Editing a nanobody against a mosquito DnaJ protein

The target was DnaJ homolog subfamily C member 13 from Culex pipiens.

Target sequence, possibly a single domain: MASATAASAASGARENVDLECFLVTKHSWKGKYKRIFSIGSTGVSTYNLDKFDLTNRWQYNEVVSVLPNKSGNTAYEFVLNLRKDKKVDTIKLSSEYRSEILTSLLKYYKEFSDKPKHITVRTGSA

Starting nanobody, numbered sequentially along the chain: QVQLVESGGGLVQAEGSLRLSCLVSGDVFSRSFMGWYRQAPGKQREFVARIVLDEYTKYADSVRGRFTISKDNSKKTLYLQMGSLQPEDTAVYYCRLGPSSSYWGQGTQVTVSS

The two are predicted to dock like this:
Amino acid sequence: MASATAASAASGARENVDLECFLVTKHSWKGKYKRIFSIGSTGVSTYNLDKFDLTNRWQYNEVVSVLPNKSGNTAYEFVLNLRKDKKVDTIKLSSEYRSEILTSLLKYYKEFSDKPKHITVRTGSA
Amino acid sequence: QVQLVESGGGLVQAEGSLRLSCLVSGDVFSRSFMGWYRQAPGKQREFVARIVLDEYTKYADSVRGRFTISKDNSKKTLYLQMGSLQPEDTAVYYCRLGPSSSYWGQGTQVTVSS
């Protein structure tokens, strides 16, 4: 049978393809920034809205959890917990499309992750 | 796999109009980044227009006011309406899907004569 490399090639996961994009607001200490949040075949990415340049990219194996924010105004907020070099970083986002984002992220994570891990994703129901 | 097929190019007189089409195969068309680029002989490929989320558009300064990007989700087709064409618009025009992917069409030639 084909090697693991050939199996990966058959899955088509080598090059990222943007599958769904959403407008989000990134919340940081310095302020709020509009971003395009892209869910793709290898992971998730953010782009600035003004120049459409890549601002961040994470592979699916770097995503620890994606959760609705429980504190404050949570109607549109969600949190990405991401692993970088054994550290977990937290990115706070908001979007009127929060439910769709969480649902699509779970769908594509399950479809395209090479090694599905335990990941906690809630789609806005209690 | 995703495939992009451009059409609608041709020879047109200055001040004329053309509409380019880009048919996208697959289910990745909606809610994606899509754009048009062009390459004149001996020059680097340059940005022309981009549409994101069916709404956010950006144009190169050289085409703003003359070109309009749009899409029809039911036909999975990206359009570029080109008006007030000038000889310097002569180029091969390429459709592109997503800023993070390398999916390009094969291009369609637009030639604007004086």

Nothing here was measured at the bench: every structure and outcome came from a computational prediction.

The first variant changed the binder's Pro99 to Leu, in CDR3, and was predicted to bind more weakly than the starting design. Proline had rested against the target's Asp18 and Tyr47, whereas the leucine variant could not be placed reliably. Proline restricts the backbone, so it may have held this loop in a useful shape.

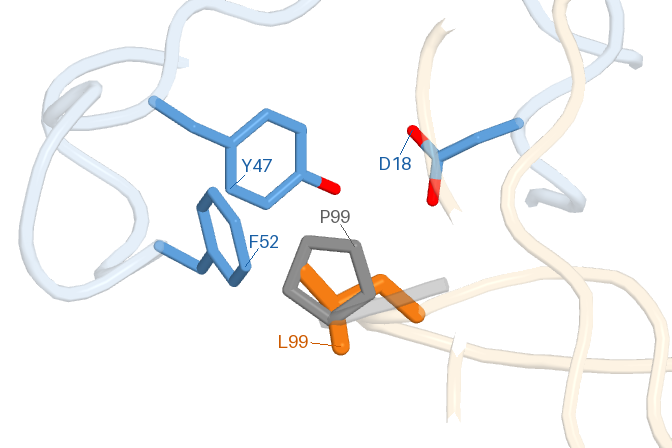
Pro99 to Leu, with the old side chain in gray, the new one in orange, and the target's Asp18, Tyr47 and Phe52 in blue. Throughout, dashed lines are the polar contacts of just the one model drawn; the text follows the consensus of the predictions, so the two can differ.

Changing the binder's Leu53 to Phe and Ser100 to Phe gave a variant that came out behind in the prediction. Leu53, in CDR2, had lain against the target's Cys21, Phe22 and Leu23, while Ser100, in CDR3, had hydrogen-bonded to the target's Asn16 and Asp18. The new binding geometry was uncertain, and either added bulk or the lost hydroxyl could have been responsible.

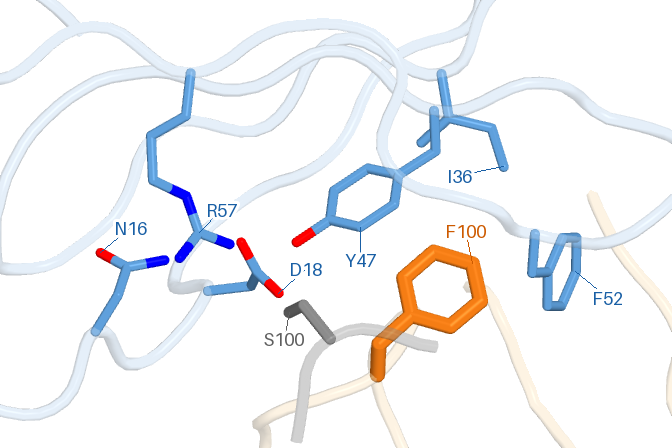
Ser100 to Phe, shown with target residues including Asn16, Asp18 and Tyr47.

With Phe33 to Ser, in CDR1, the nanobody was predicted to bind more weakly. The ring had covered the target's Cys21, Ile36 and Tyr47, a largely hydrophobic patch on its strands. No dependable pose emerged with serine, which was probably too small and polar to cover that surface.

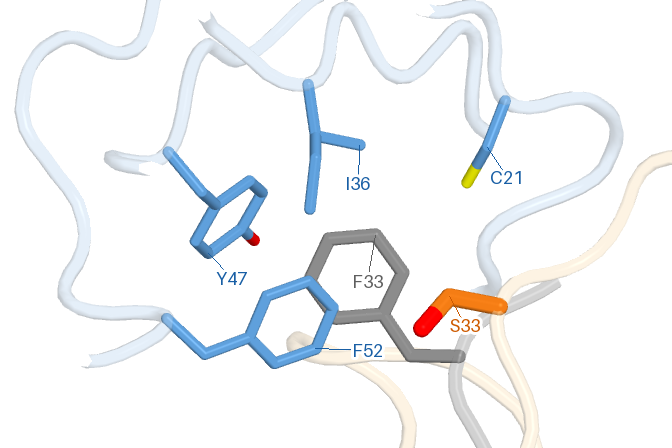
Phe33 to Ser beside the target's Cys21, Ile36, Tyr47 and Phe52.

The binder edit Leu53 to Lys came out behind in the prediction. Leucine's contacts with the target's Cys21, Phe22 and Leu23 gave way to an uncertain placement. A flexible, charged side chain was likely a poor match for that nonpolar stretch.

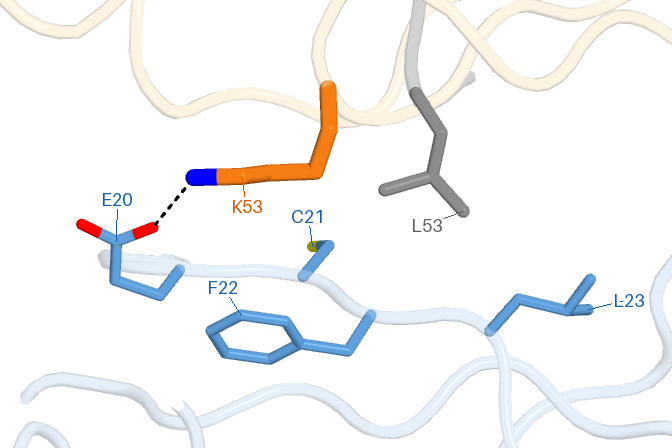
Leu53 to Lys with the target's Glu20, Cys21, Phe22 and Leu23.

A variant pairing Leu53 to Asn with Pro99 to Arg was predicted to bind more weakly. Both edits put polar groups where nonpolar binder residues had met the target, at Cys21 through Leu23 and at Asp18 and Tyr47, respectively. The new contacts were unresolved, and the cost could not be divided between the edits.

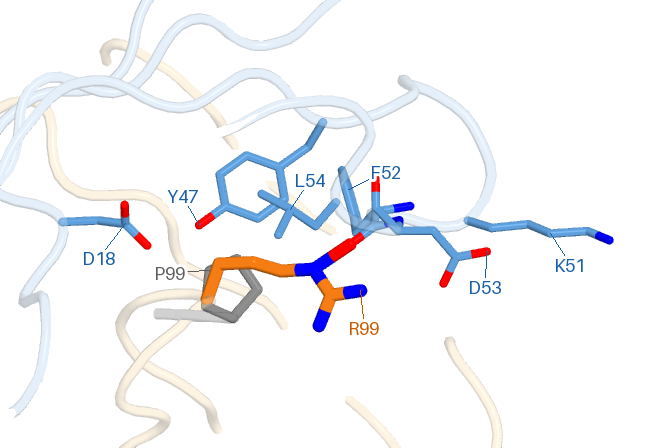
Pro99 to Arg among target residues including Asp18, Tyr47, Lys51 and Phe52.

Changing the binder's Ser100 to Pro put the variant behind in the prediction, so the starting sequence remained the working design. Serine had hydrogen-bonded to the target's Asn16 and Asp18 through its side chain, and to Asp18 through its backbone. Proline has neither a hydroxyl nor a backbone amide hydrogen, which may explain why no trustworthy pose was found.

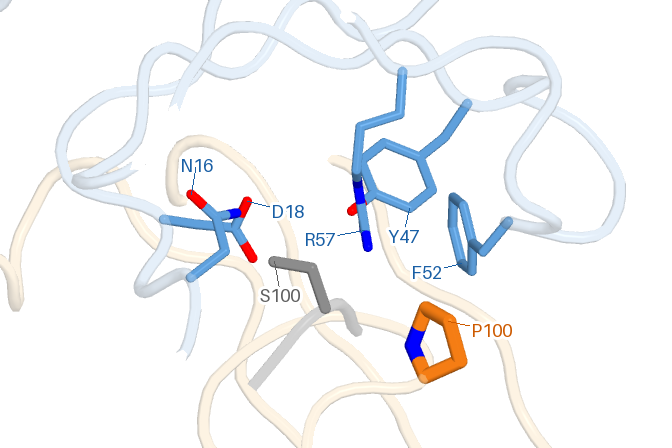
Ser100 to Pro, with the variant laid onto the earlier design's pose, near the target's Asn16, Asp18 and Tyr47.

The next variant combined Pro99 to Leu with Ser102 to Gly in CDR3 and was predicted to bind more tightly. The nanobody shifted on the target. Its Leu99 lay against the target's Tyr47 without proline's contact to Asp18, and its Gly102 only grazed the target's Val17, where serine had hydrogen-bonded to Glu15. Meanwhile, the binder's Phe33 gained contacts with the target's Asp18 and Phe52.

Leucine alone had been unfavorable, so its effect appeared to depend on its neighbors. Glycine may have freed the loop to settle differently, though it was never tried by itself. Both edits entered the working design.

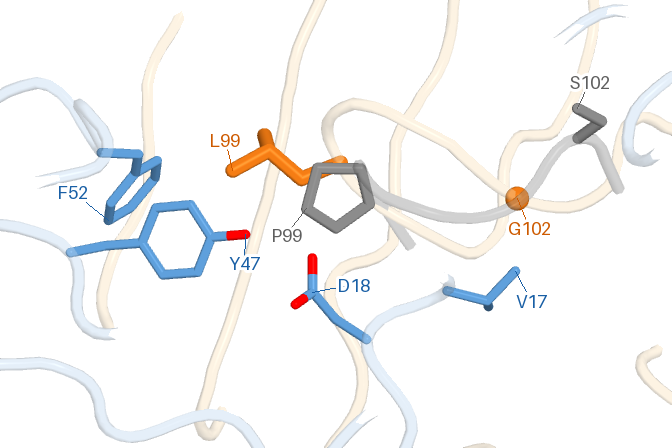
Pro99 to Leu and Ser102 to Gly, with the old binder laid onto the new pose, beside the target's Val17, Asp18, Tyr47 and Phe52.

Together, Leu53 to Tyr and Tyr56 to Phe, both in the binder's CDR2, came out far behind the working design in the prediction. Leucine had fitted against the target's Cys21 through Leu23, and Tyr56 against the target's Leu49 and Phe52. The variant had no well-defined pose. Crowding at position 53 was a plausible cause, but the hydroxyl removed at 56 could also have mattered.

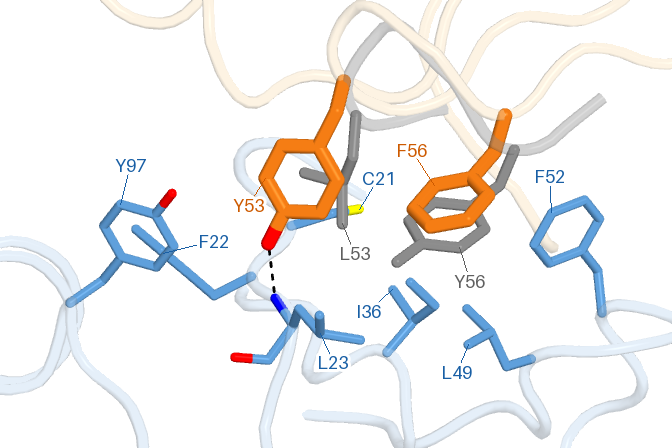
Leu53 to Tyr and Tyr56 to Phe with target residues including Cys21, Phe22, Leu23, Leu49 and Phe52.

Val28 to Thr, in the binder's CDR1, came out about level in the prediction and was not kept. Valine had leaned on the target's Leu19, which the similarly shaped but more polar threonine only brushed. That contact seemed to contribute little.

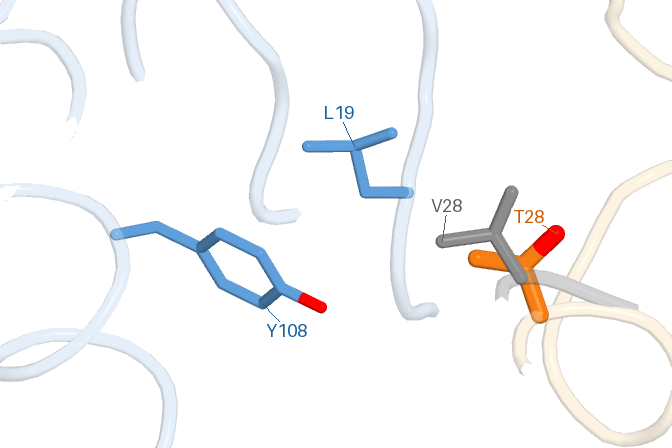
Val28 to Thr near the target's Leu19 and Tyr108.

With Ser101 to Ala, in CDR3, the nanobody was predicted to bind more tightly. Serine had only skimmed the target's Glu15, Asn16 and Val17, whereas alanine settled against Glu15. A hydroxyl with no partner across the interface can be costly to take out of water, so removing it may have let the loop sit closer. The working design took on this edit.

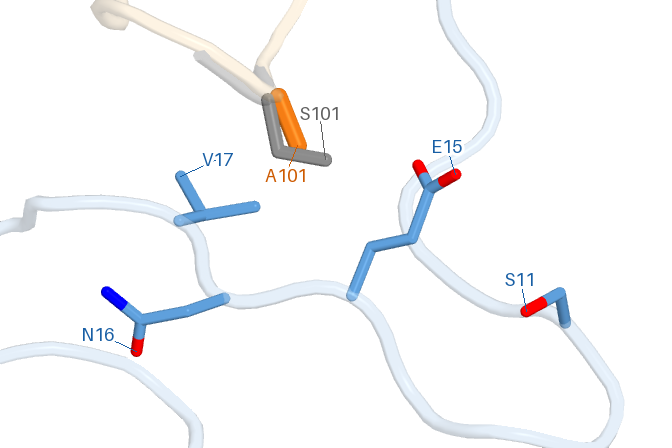
Ser101 to Ala alongside the target's Ser11, Glu15, Asn16 and Val17.

A variant carrying Phe33 to Leu and Tyr56 to Gln was predicted to bind far more weakly. The binder's Phe33 had been touching the target's Asp18, Cys21, Ile36, Tyr47 and Phe52, and its Tyr56 the target's Leu49 and Phe52. Without these rings the nanobody could not be positioned with confidence. Lost aromatic surface was a likely reason, although neither edit was tested separately.

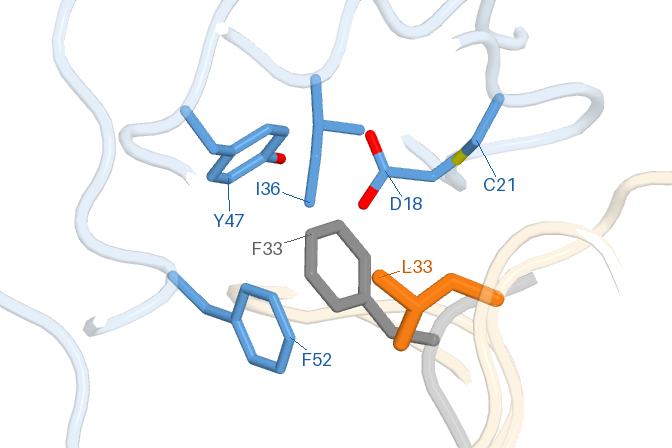
Phe33 to Leu amid the target's Asp18, Cys21, Ile36, Tyr47 and Phe52.

Lys58 to Met, in the binder's CDR2, came out ahead in the prediction and joined the working design. Both side chains lay against the target's Phe52, so the contacts alone did not explain the gain. Methionine offers similar reach without a charge, which may have suited the aromatic ring better.

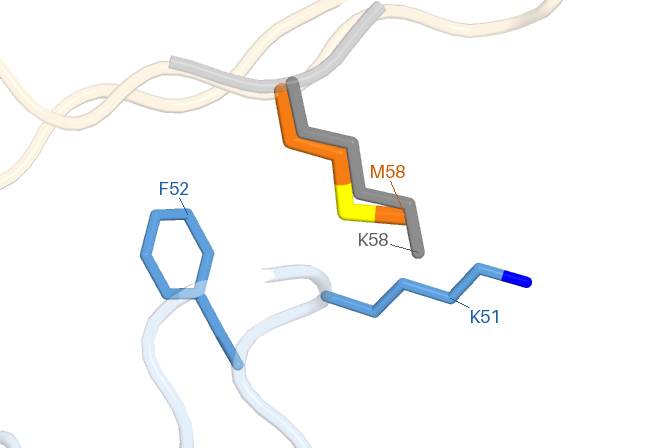
Lys58 to Met next to the target's Lys51 and Phe52.

Changing the binder's Ser100 to Thr left predicted binding essentially unchanged, and serine stayed. By this stage it had lost its original hydrogen bonds and made only glancing contact with the target's Asn16. Threonine did the same, its extra methyl group apparently finding nothing useful to touch.

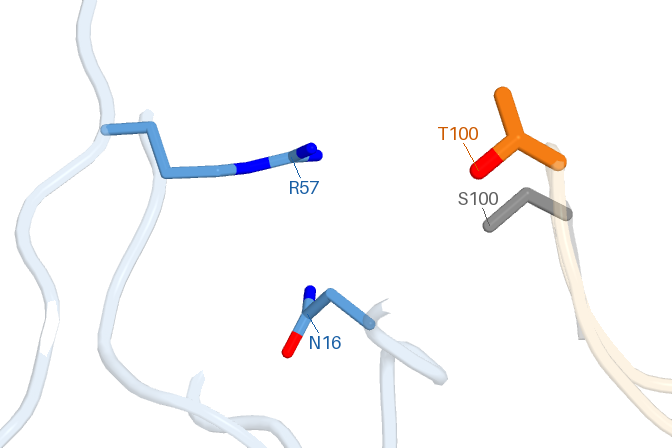
Ser100 to Thr with the target's Asn16 and Arg57.

The binder edit Leu53 to Ala came out far behind in the prediction. Alanine still reached the target's Cys21, but not Phe22 or Leu23. Elsewhere, the binder's Ser32 lost a hydrogen bond to the backbone of target Leu19, and its Phe33 and Arg50 parted from target Ile36 and Phe52, respectively. New contacts from binder Val28 to target Leu19 and binder Tyr56 to target Ile36 did not compensate. Leucine thus appeared to help seat the wider interface.

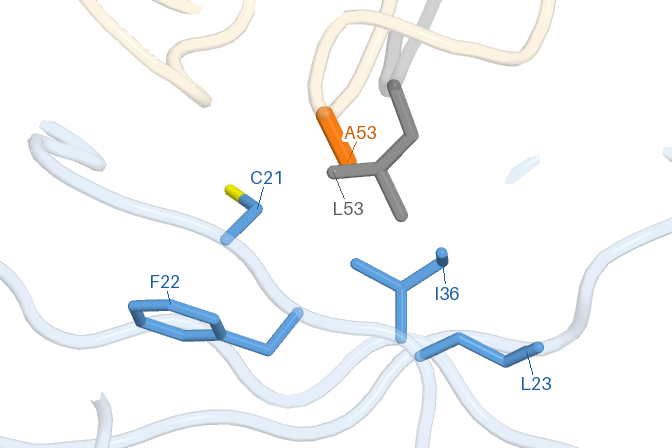
Leu53 to Ala beside the target's Cys21, Phe22, Leu23 and Ile36.

Combining Val28 to Thr with Leu99 to Gln gave a nanobody predicted to bind more weakly. Threonine rested on the target's Leu19 and Glu20, where valine by now scarcely reached Leu19 and Tyr108. Glutamine kept leucine's contact with the target's Tyr47 and added hydrogen bonds, from its own backbone to target Asp18 and from its side chain to the backbone of target Phe52. These added contacts did not account for the result. Burying polar groups may have cost more than the bonds returned, and neither edit was kept.

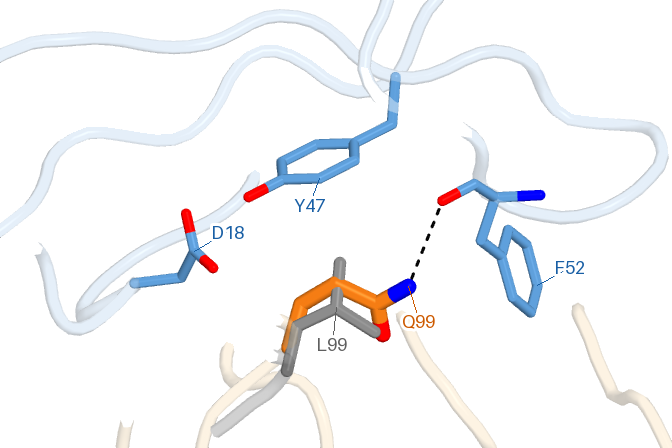
Leu99 to Gln with the target's Asp18, Tyr47 and Phe52.

Changing the binder's Met58 to Trp put the variant behind the working design in the prediction. Methionine had touched only the target's Phe52, while tryptophan also reached its Leu49 and Lys51 and hydrogen-bonded to the backbone of its Leu49 and Asp50. The binder's Val52 and Tyr56 gained contacts with target Ile36 and Leu23, respectively. Nothing in these contacts explained the setback, though the large ring may have been awkward to accommodate against that target loop.

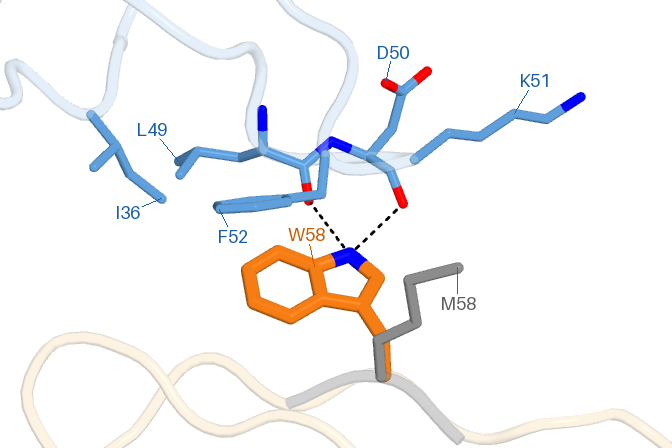
Met58 to Trp among the target's Ile36, Leu49, Asp50, Lys51 and Phe52.

The best design overall carried Lys58 to Met, Pro99 to Leu, Ser101 to Ala and Ser102 to Gly. It was predicted to bind far more tightly than the starting nanobody, and its interface was modelled with confidence.

Final sequence: QVQLVESGGGLVQAEGSLRLSCLVSGDVFSRSFMGWYRQAPGKQREFVARIVLDEYTMYADSVRGRFTISKDNSKKTLYLQMGSLQPEDTAVYYCRLGLSAGYWGQGTQVTVSS

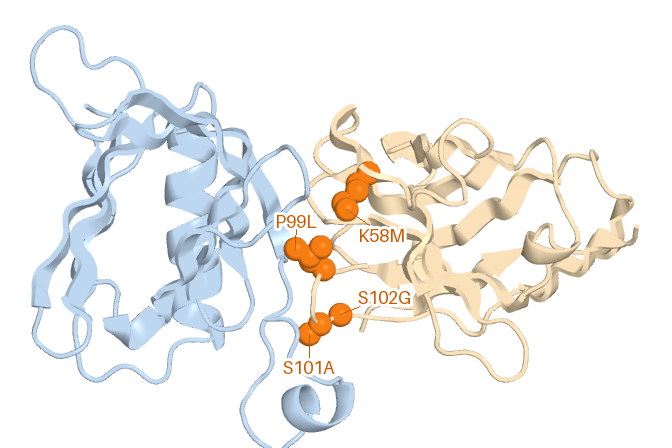
The whole final complex, with the target in pale blue, the binder in pale orange, and side chains that differ from the start as orange spheres.

For this target, the predictions favored a binder that covered the largely hydrophobic surface formed by Cys21, Phe22, Leu23, Ile36, Tyr47 and Phe52. The clearest anchors on the binder were an aromatic ring at position 33 and a medium-sized aliphatic side chain at 53, and every variant that replaced Phe33 or Leu53 fell behind. The binder's Arg50, Val52, Tyr56 and Met58 gathered around the target's Phe52, with flexible, uncharged methionine preferred at 58. Tyr56 was only ever changed alongside an anchor, so its own importance remained open. The binder's Arg31 and Ser32 hydrogen-bonded to the target's backbone at Cys21 and Leu19, but were never varied.

In the binder's CDR3, the predictions favored leucine at 99 against the target's Tyr47 when accompanied by glycine at 102, and a small nonpolar residue at 101 against the target's Glu15. Threonine was tolerated at binder positions 28 and 100 without benefit. The predictions argued against a small polar residue at 33, a charged or shortened one at 53, a bulky ring at 58 and, in the starting loop, proline at 100. Extra contacts and hydrogen bonds were not enough by themselves to improve predicted binding.